# Antibody Fv designs against a DUF1488 family protein

Target, a DUF1488 family protein from Comamonadaceae: MTLAFTSGRYSFTPFVNTHPQAGFIARLSIRSGQGVSSHDRVLTFSPHFGTEASALRYAFEQARLWLGARAGSIH

Starting Fv, numbered sequentially along each chain: VH: EVQLQQSGTVLARPGASVKMSCEASGYTFTGYYMHWLKKRPGQGLEWIGTITPGSGSASYNQRFKGKAKLTAVTSTSTAYMELSSLTNEDSAVYYCTRQNNDGIAHEAFDYWGQGTTLTVSS VL: DIQMTQTTSSLSASLGDRVTISCRASQDLDDWLTWYQQKPDGTVKLLIYYASNLASGVPSRFSGSGSGTDYSLTISNLEQEDVANYFCQQLDDNRATFGGGTKLEIK

Modelled complex:
């Protein structure tokens, strides 16, 4: 059920929180670095979802968009 | 055109409660997180909390739990902050601001209200 | 919590100057660093997001740089309208922290 992946020095872990009124909230952990010098940053996205799967896919797609934006800036 | 219009200056006495507003226009109110911030003279901004306008769910800085209460009314596209048990330390300018939700701009606050000045004095 | 430090609280410069304002974070931000301009009337505008990207409508004489824990805002060819307070910000897990600000004055 996880769409976790790595790209370069980054590890991406989509995950979901539930809220009784909001449904499923998409979140993304971006870990950078290795070992003791690593750190996490968490993004919490505004859209709400009716299913855990759709929230996970949204967070995964946001990670891909972020990677694409970084690759575009190298051009 | 995105706008965040905040309510006017508030003068209050210690121990009172006040409720200030932030009316949004020019965008889909429920599509963005709204944040509230405190600015005292000579100090940096402090984050108070975040409201999810569609659900009314709020999260708070631990320092402001019990002090601040965030709500939103979607029919009028208005976010509210209530501050209770006021003291002189609550005298500040308070801002509402919208969190961007796109790409690498996601963590930026792209539009700000004009600020509401609260003065608490005996 | 991530602490944000701007050691220079005020800065005085002349029209046409190049100025640089520094911001240090207590931990690596991976370029998730944002700059704002607060005019004397209190209005706040986004200037730079993700360390170096100019926000819409911001003049190109503003630029952001840095990485890790050390970031800078540079204003080239200083103009009178640049009189403002400049501050940095990070957001993690929807929790924001801010630098103390650097007030820029024109002498």
């Amino acid at each position: 059920m996880t769409l976790a992946f790595t790209s370069g020095r980054y590890s991406f872990t989509p995950f979901v929180n539930t809220h009784p009124q909001a449904g499923f909230i998409a979140r993304l952990s971006i870990r950078s670095g290795q070992g003791v010098s690593s750190h996490d940053r968490v993004l919490t996205f505004s859209p709400h979802f009716g299913t855990e799967a759709s929230a996970l896919r949204y967070a995964f797609e946001q990670a891909r968009l972020w990677l694409g934006a970084r690759a575009g800036s190298i051009h | 055109e995105v706008q965040l219009q905040q309510s006017g200056t508030v003068l209050a006495r210690p121990g009172a409660s006040v409720k200030m507003s932030c009316e949004a226009s020019g965008y889909t109110f429920t599509g963005y997180y709204m944040h509230w911030l405190k600015k005292r003279p000579g100090q940096g901004l402090e984050w108070i909390g975040t409201i999810t306008p569609g659900s009314g769910s709020a999260s708070y800085n631990q320092r402001f739990k019990g002090k601040a209460k965030l709500t939103a009314v979607t029919s009028t596209s208005t976010a509210y902050m209530e501050l209770s048990s006021l003291t002189n330390e609550d005298s500040a300018v308070y801002y509402c601001t919208r969190q961007n939700n796109d790409g690498i701009a996601h963590e930026a606050f792209d539009y700000w209200g004009q600020g509401t000045t609260l003065t608490v004095s005996s | 919590d991530i602490q944000m430090t701007q050691t220079t609280s005020s800065l005085s410069a002349s029209l046409g100057d190049r100025v640089t304002i520094s911001c240090r974070a207590s931990q690596d931000l991976d370029d998730w660093l944002t700059w704002y301009q607060q005019k004397p009337d209190g209005t706040v505008k986004l200037l730079i997001y993700y360390a170096s990207n100019l926000a819409s409508g911001v003049p190109s004489r503003f630029s952001g740089s840095g990485s890790g824990t050390d970031y800078s805002l540079t204003i080239s060819n200083l103009e009178q309208e640049d009189v403002a307070n400049y501050f940095c910000q990070q957001l993690d897990d929807n929790r924001a922290t801010f630098g103390g600000g650097t007030k820029l004055e024109i002498k």

All structures and changes in binding were computed, not measured.

Trial 1. Heavy-chain Tyr33→His + His106→Leu. Tyr33, in CDR-H1, lay against target residues Thr44 to Ser46 and hydrogen-bonded to the Phe45 backbone. His106, in CDR-H3, contacted target Leu43 and Phe45 and bonded to the Thr44 backbone. As a result of these replacements, predicted affinity rose, and the variant became the current lead. His33 took over bonding to Thr44, Leu106 added a contact with target Trp66, and the heavy-chain backbone at 30 and 32 bonded to Ser46. Leucine plausibly suited this hydrophobic patch, although neither replacement was tested alone.

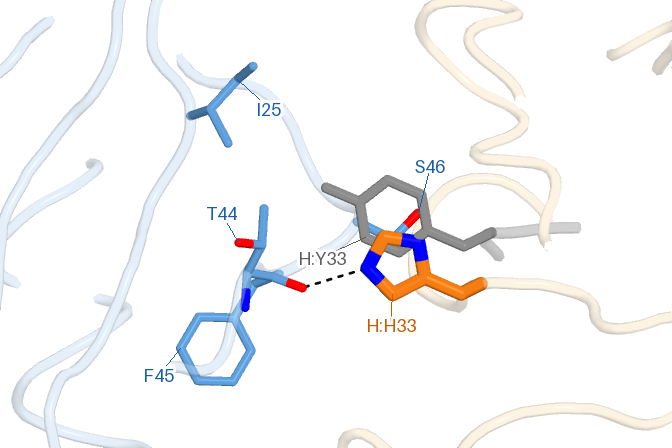
Heavy-chain Tyr33→His beside target Ile25, Thr44, Phe45 and Ser46, with the old side chain gray, the new one orange and target residues blue. Here and below, any dashes link polar atoms that lie close in one sampled model; the text follows the consensus of the predictions, so the two can differ.

Trial 2. Heavy-chain Tyr32→Ser + light-chain Asp92→Glu. Tyr32 bonded to target Ser46 through its backbone, while Asp92, in CDR-L3, formed a salt bridge with target Arg41. Provided both replacements were present, the modelled hold on the target tightened, and they were carried forward. Ser32 kept the backbone bond, which needed no aromatic ring. Glu92 still rested against Arg41 but without the salt bridge, so the contacts did not explain the gain.

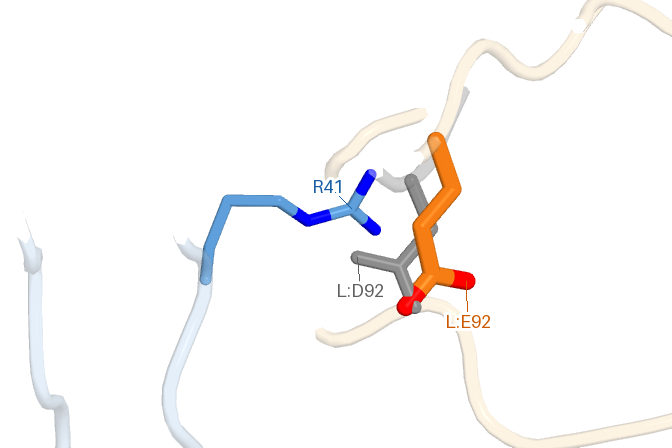
Light-chain Asp92→Glu beside target Arg41.

Trial 3. Heavy-chain Thr30→Ser + Thr52→Asn + light-chain Trp32→Gln. Thr30 bonded to target Ser46 through its backbone, and Thr52, in CDR-H2, leaned on the same residue. Trp32, in CDR-L1, contacted target Ile30, Arg41 and Trp66. This variant was a weaker predicted binder than the current lead. Gln32 retained only Arg41. Asn52 bonded to the Ser46 backbone, but heavy-chain 30, 32 and 33 lost hydrogen bonds. New bonds elsewhere apparently did not make up for these losses and the missing indole ring.

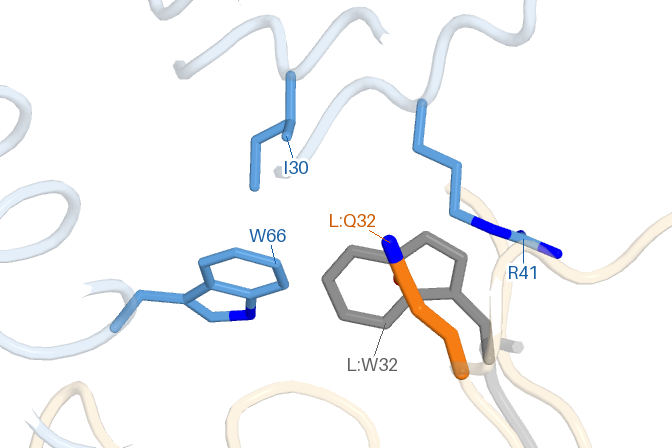
Light-chain Trp32→Gln among target Ile30, Arg41 and Trp66.

Trial 4. Heavy-chain Gly54→Ala + Ser55→Thr + Leu106→Ile. Gly54 and Ser55, in CDR-H2, only grazed target His48, while Leu106 sat against target Leu43 and Trp66. The computed verdict was reduced binding. Ala54 met target Pro47 and His48, Thr55 reached target His19, and Ile106 kept leucine's partners. The added contacts left the decline unexplained, though branching close to the backbone may have fitted less well at 55 or 106.

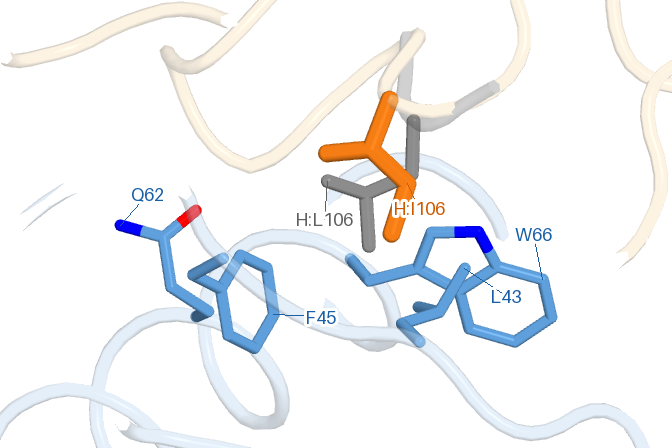
Heavy-chain Leu106→Ile near target Leu43, Phe45, Gln62 and Trp66.

Trial 5. Heavy-chain Thr52→Gly + Asn101→Tyr. Thr52 contacted target Ser46, and Asn101, in CDR-H3, bonded through its backbone to target Gln62. With these replacements, the modelled association seemed to deteriorate. Tyr101 preserved the backbone bond, but Gly52 scarcely reached Ser46, and heavy-chain His33 lost its bond to target Thr44. Threonine may have helped to seat the neighbouring CDR-H1 loop.

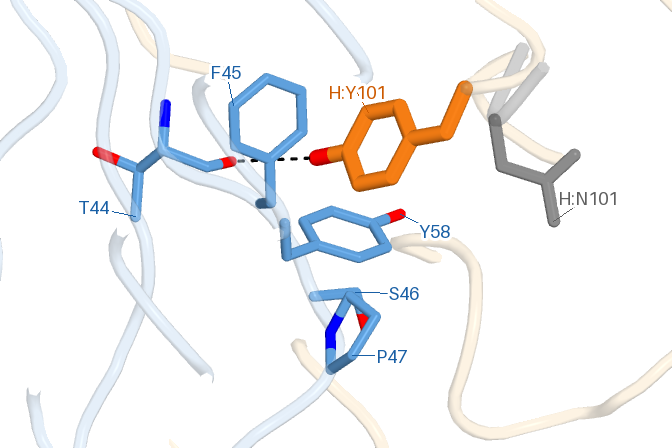
Heavy-chain Asn101→Tyr near target Thr44, Phe45, Ser46, Pro47 and Tyr58.

Trial 6. Heavy-chain Gly103→Val + Glu107→Gln, both in CDR-H3. The Gly103 backbone bonded to Gln62 and Trp66 in a target helix, and Glu107 touched target Leu43. Predicted affinity fell sharply as a result. Val103 contacted target Leu65 and Trp66 but made neither bond, and heavy-chain Leu106 lost Trp66. Gln107 kept Leu43 while giving up the negative charge. A side chain at 103 probably kept the loop from lying close to the helix.

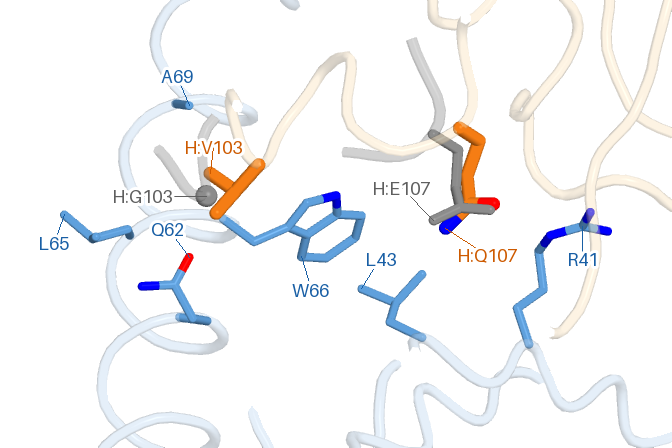
Heavy-chain Gly103→Val + Glu107→Gln with target Arg41, Leu43, Gln62, Leu65, Trp66 and Ala69.

Trial 7. Light-chain Tyr50→Ala + Glu92→Trp. Tyr50, in CDR-L2, hydrogen-bonded to target Tyr10 and lay against target Trp66 and Arg70. Glu92 contacted target Arg41. With both replacements present, the predicted hold loosened. Ala50 retained only a faint contact with Arg70, and Trp92 stayed against Arg41. Losing tyrosine's ring and hydroxyl was a likely cost, and removing an acid beside the arginine may have added to it.

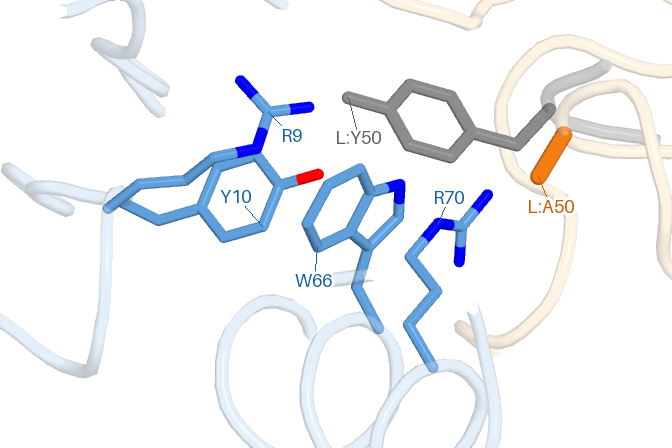
Light-chain Tyr50→Ala near target Arg9, Tyr10, Trp66 and Arg70.

Trial 8. Heavy-chain Thr52→Leu + light-chain Leu29→Ile. Thr52 rested on target Ser46, while Leu29, in CDR-L1, just brushed target Arg41. The variant was predicted to bind far more weakly than the current lead. Leu52 contacted target Ser46 and His48, and Ile29 stayed peripheral. Despite new backbone bonds elsewhere, heavy-chain Thr30 lost its bond to Ser46 and His33 its bond to target Thr44. Like the smaller glycine, the larger leucine may have unsettled this polar network.

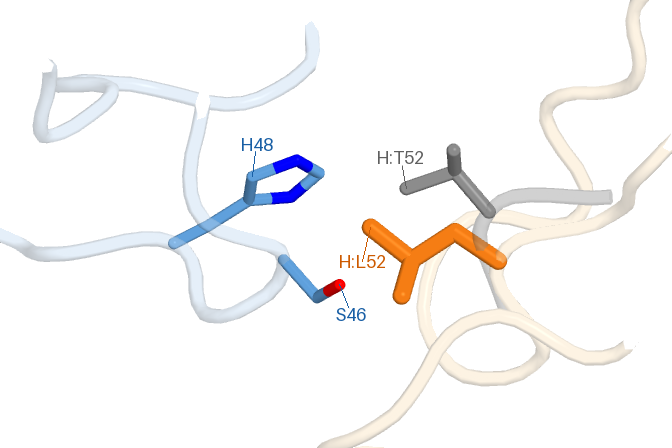
Heavy-chain Thr52→Leu beside target Ser46 and His48.

Trial 9. Heavy-chain Pro53→Asp + light-chain Glu92→Asp. Pro53, in CDR-H2, made only slight contact with target Ser46, and Glu92 lay against target Arg41. The predicted verdict was greatly reduced binding. Asp53 had no lasting target contact, while Asp92 restored the salt bridge to Arg41. Proline may have been needed to shape its loop, but the return to aspartate at 92, which reversed part of trial 2, could also have contributed.

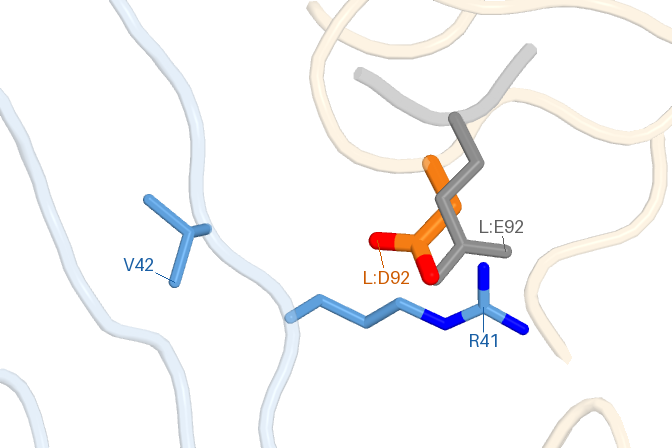
Light-chain Glu92→Asp beside target Arg41 and Val42.

Trial 10. Heavy-chain Thr52→Ile + light-chain Asn94→Ser. Thr52 contacted target Ser46, and Asn94, in CDR-L3, skimmed target Thr44. With this pair, the computed association appeared to weaken. Ile52 only grazed target Ser46 and His48, and Ser94 made no persistent contact. Isoleucine shares threonine's branching, so the result suggested that threonine's size or hydroxyl mattered, although the replacement at 94 clouded the comparison.

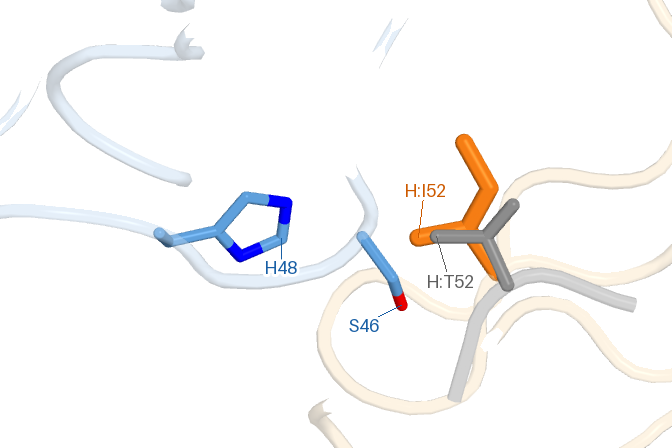
Heavy-chain Thr52→Ile beside target Ser46 and His48.

Trial 11. Heavy-chain Gly103→Ser + Leu106→Ser. Gly103 made backbone bonds to target Gln62 and Trp66, and Leu106 covered target Leu43 and Trp66. As a result of the two serines, much predicted affinity was lost. Ser103 barely reached target Gln62 and Leu65, and Ser106 had no stable contact. CDR-H3 thus gave up both its close approach to the helix and a hydrophobic anchor, either of which could account for the drop.

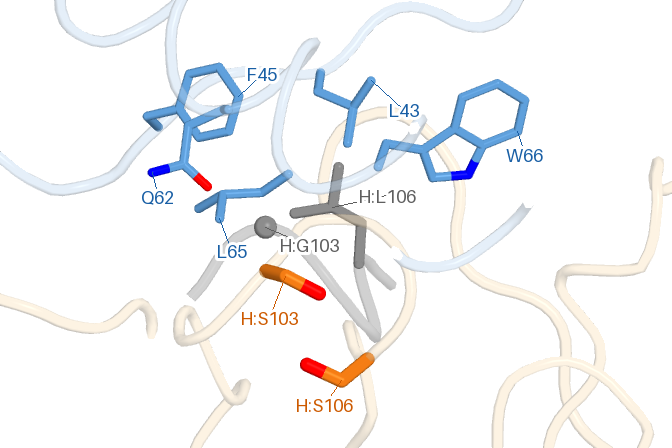
Heavy-chain Gly103→Ser + Leu106→Ser near target Leu43, Phe45, Gln62, Leu65 and Trp66.

Trial 12. Heavy-chain Thr30→Ile + Gly54→Arg + Leu106→Ile. The Thr30 backbone bonded to target Ser46, Gly54 grazed target His48, and Leu106 contacted target Leu43 and Trp66. When all three were replaced, the modelled hold loosened greatly. Ile30 kept the bond, Arg54 lay against His48, and Ile106 added target Phe45, so no lost contact explained the result. As in trial 4, a side chain at 54 came together with isoleucine at 106, and their effects could not be separated.

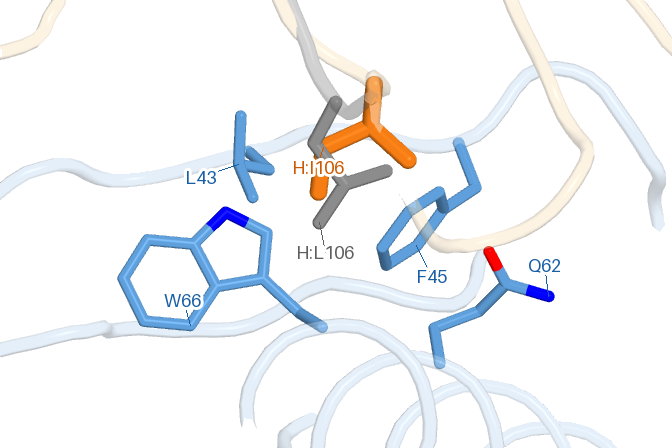
Heavy-chain Leu106→Ile with target Leu43, Phe45, Gln62 and Trp66.

Trial 13. Heavy-chain Gly103→Phe + light-chain Trp32→Phe. Gly103 bonded to target Gln62 and Trp66, while Trp32 sat among target Ile30, Arg41 and Trp66. This variant was a much weaker predicted binder than the current lead. Phe32 kept all three partners, and the light chain gained polar contacts with target Arg70 and Val42. Phe103 touched target Leu65 and Ala69 but lost glycine's backbone bonds, making it the likelier cause.

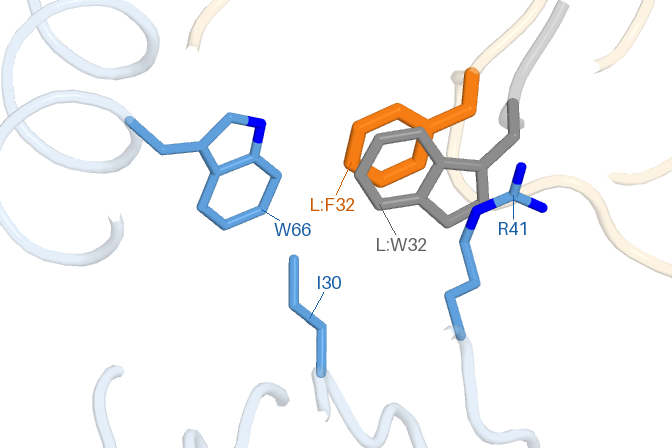
Light-chain Trp32→Phe among target Ile30, Arg41 and Trp66.

Trial 14. Heavy-chain Leu106→His + light-chain Leu91→Phe. Leu106 lay against target Leu43 and Trp66, and Leu91, in CDR-L3, bonded through its backbone to target Arg41. The computed verdict was a large reduction in binding. His106 regained its original contacts with target Phe45 and the Thr44 backbone but left Trp66, and Phe91 kept its bond. A polar ring probably suited the hydrophobic patch less well than leucine, though extra bulk at 91 may also have hurt.

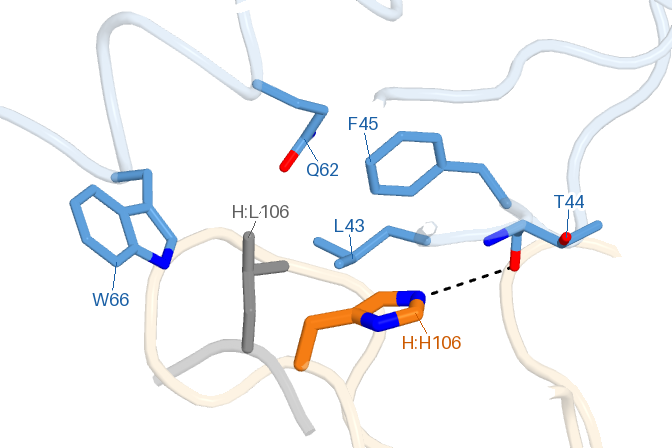
Heavy-chain Leu106→His near target Leu43, Thr44, Phe45, Gln62 and Trp66.

Trial 15. Light-chain Asp30→Ser + Asn53→Tyr. Asp30, in CDR-L1, bonded to target Ser32 and contacted target His39. Asn53, in CDR-L2, lightly touched target Ala69 and Arg70. With these replacements, the predicted association seemed to hold about level, and the current lead was retained. Ser30 kept both interactions, suggesting that the charge was dispensable. Tyr53 spread over target Arg70, Ile74 and His75, and heavy-chain Glu107 formed a salt bridge with target Arg41, without evident net benefit.

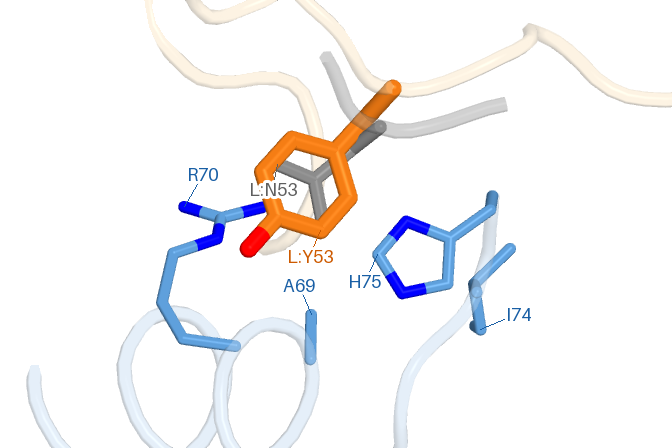
Light-chain Asn53→Tyr near target Ala69, Arg70, Ile74 and His75.

Trial 16. Heavy-chain Gly31→Ser + light-chain Asp30→Tyr + Leu91→Gly. Gly31, in CDR-H1, brushed target Ser46, Pro47 and Tyr58. Asp30 engaged target Ser32 and His39, and the Leu91 backbone bonded to target Arg41. As a result of the three replacements, predicted affinity increased, and the variant became the current lead. Ser31 remained peripheral, Tyr30 kept only His39, and Gly91 lost the backbone bond. However, heavy-chain Glu107 and light-chain Glu92 both formed salt bridges with Arg41, and light-chain Asn94 bonded to the target's Thr44 backbone. Removing bulk at 91 may have let these groups settle, though no replacement could be credited alone.

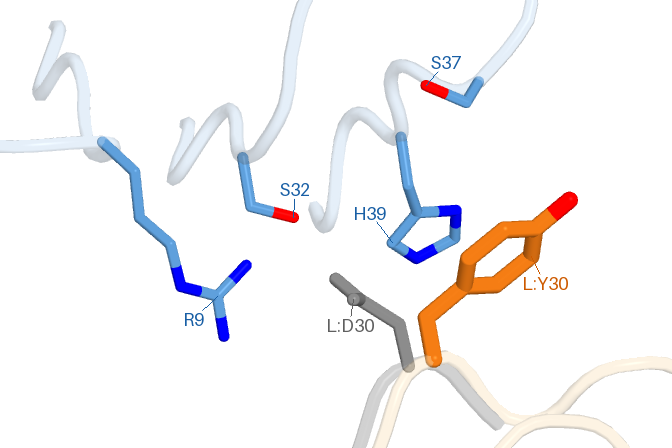
Light-chain Asp30→Tyr near target Arg9, Ser32, Ser37 and His39.

Trial 17. Heavy-chain Gly103→Lys + light-chain Tyr49→Gly. Gly103 bonded through its backbone to target Gln62, and the framework residue Tyr49 grazed target Ala69 and Arg70. With both replacements present, the modelled hold became much looser. Lys103 contacted target Leu65 without the Gln62 bond, Gly49 had no steady contact, and light-chain Asn94 lost its bond to target Thr44. The result again suggested little room at 103, although Tyr49 may also have supported nearby loops.

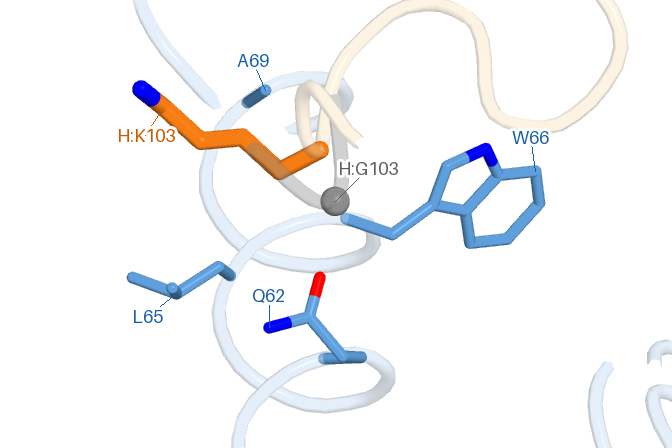
Heavy-chain Gly103→Lys near target Gln62, Leu65, Trp66 and Ala69.

The best design came from trial 16. It carried heavy-chain Gly31→Ser + Tyr32→Ser + Tyr33→His + His106→Leu and light-chain Asp30→Tyr + Leu91→Gly + Asp92→Glu. It was predicted to bind far better than the starting Fv, with a confidently modelled interface.

Final sequence: VH: EVQLQQSGTVLARPGASVKMSCEASGYTFTSSHMHWLKKRPGQGLEWIGTITPGSGSASYNQRFKGKAKLTAVTSTSTAYMELSSLTNEDSAVYYCTRQNNDGIALEAFDYWGQGTTLTVSS VL: DIQMTQTTSSLSASLGDRVTISCRASQDLYDWLTWYQQKPDGTVKLLIYYASNLASGVPSRFSGSGSGTDYSLTISNLEQEDVANYFCQQGEDNRATFGGGTKLEIK

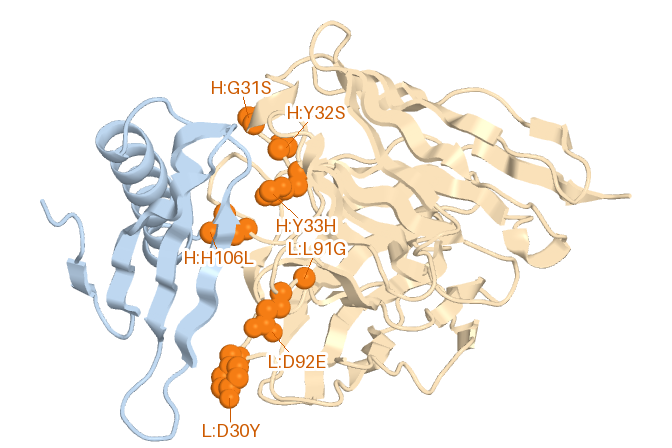
The final complex, with the target pale blue, the binder pale orange and side chains that differ from the start shown as orange spheres.

The predictions favored a binder that covered the target's hydrophobic patch around Leu43 and Trp66, using leucine at heavy-chain 106, tryptophan at light-chain 32 and tyrosine at light-chain 50. They favored glycine at heavy-chain 103, where the backbone approached target Gln62. Target Arg41 was best met by glutamates at heavy-chain 107 and light-chain 92, with glycine at light-chain 91. Target Thr44 and Ser46 suited hydrogen bonds from heavy-chain His33, light-chain Asn94 and the CDR-H1 backbone, with threonine alongside at heavy-chain 52.

The predictions argued against any side chain at heavy-chain 103, polar or β-branched residues at 106, changes at heavy-chain 52 to 54, and smaller residues at light-chain 32 or 50. Because replacements always came in groups, these preferences remained inferences, firmest where a position had been varied repeatedly. Extra contacts alone often brought no predicted gain, especially when existing backbone hydrogen bonds were lost.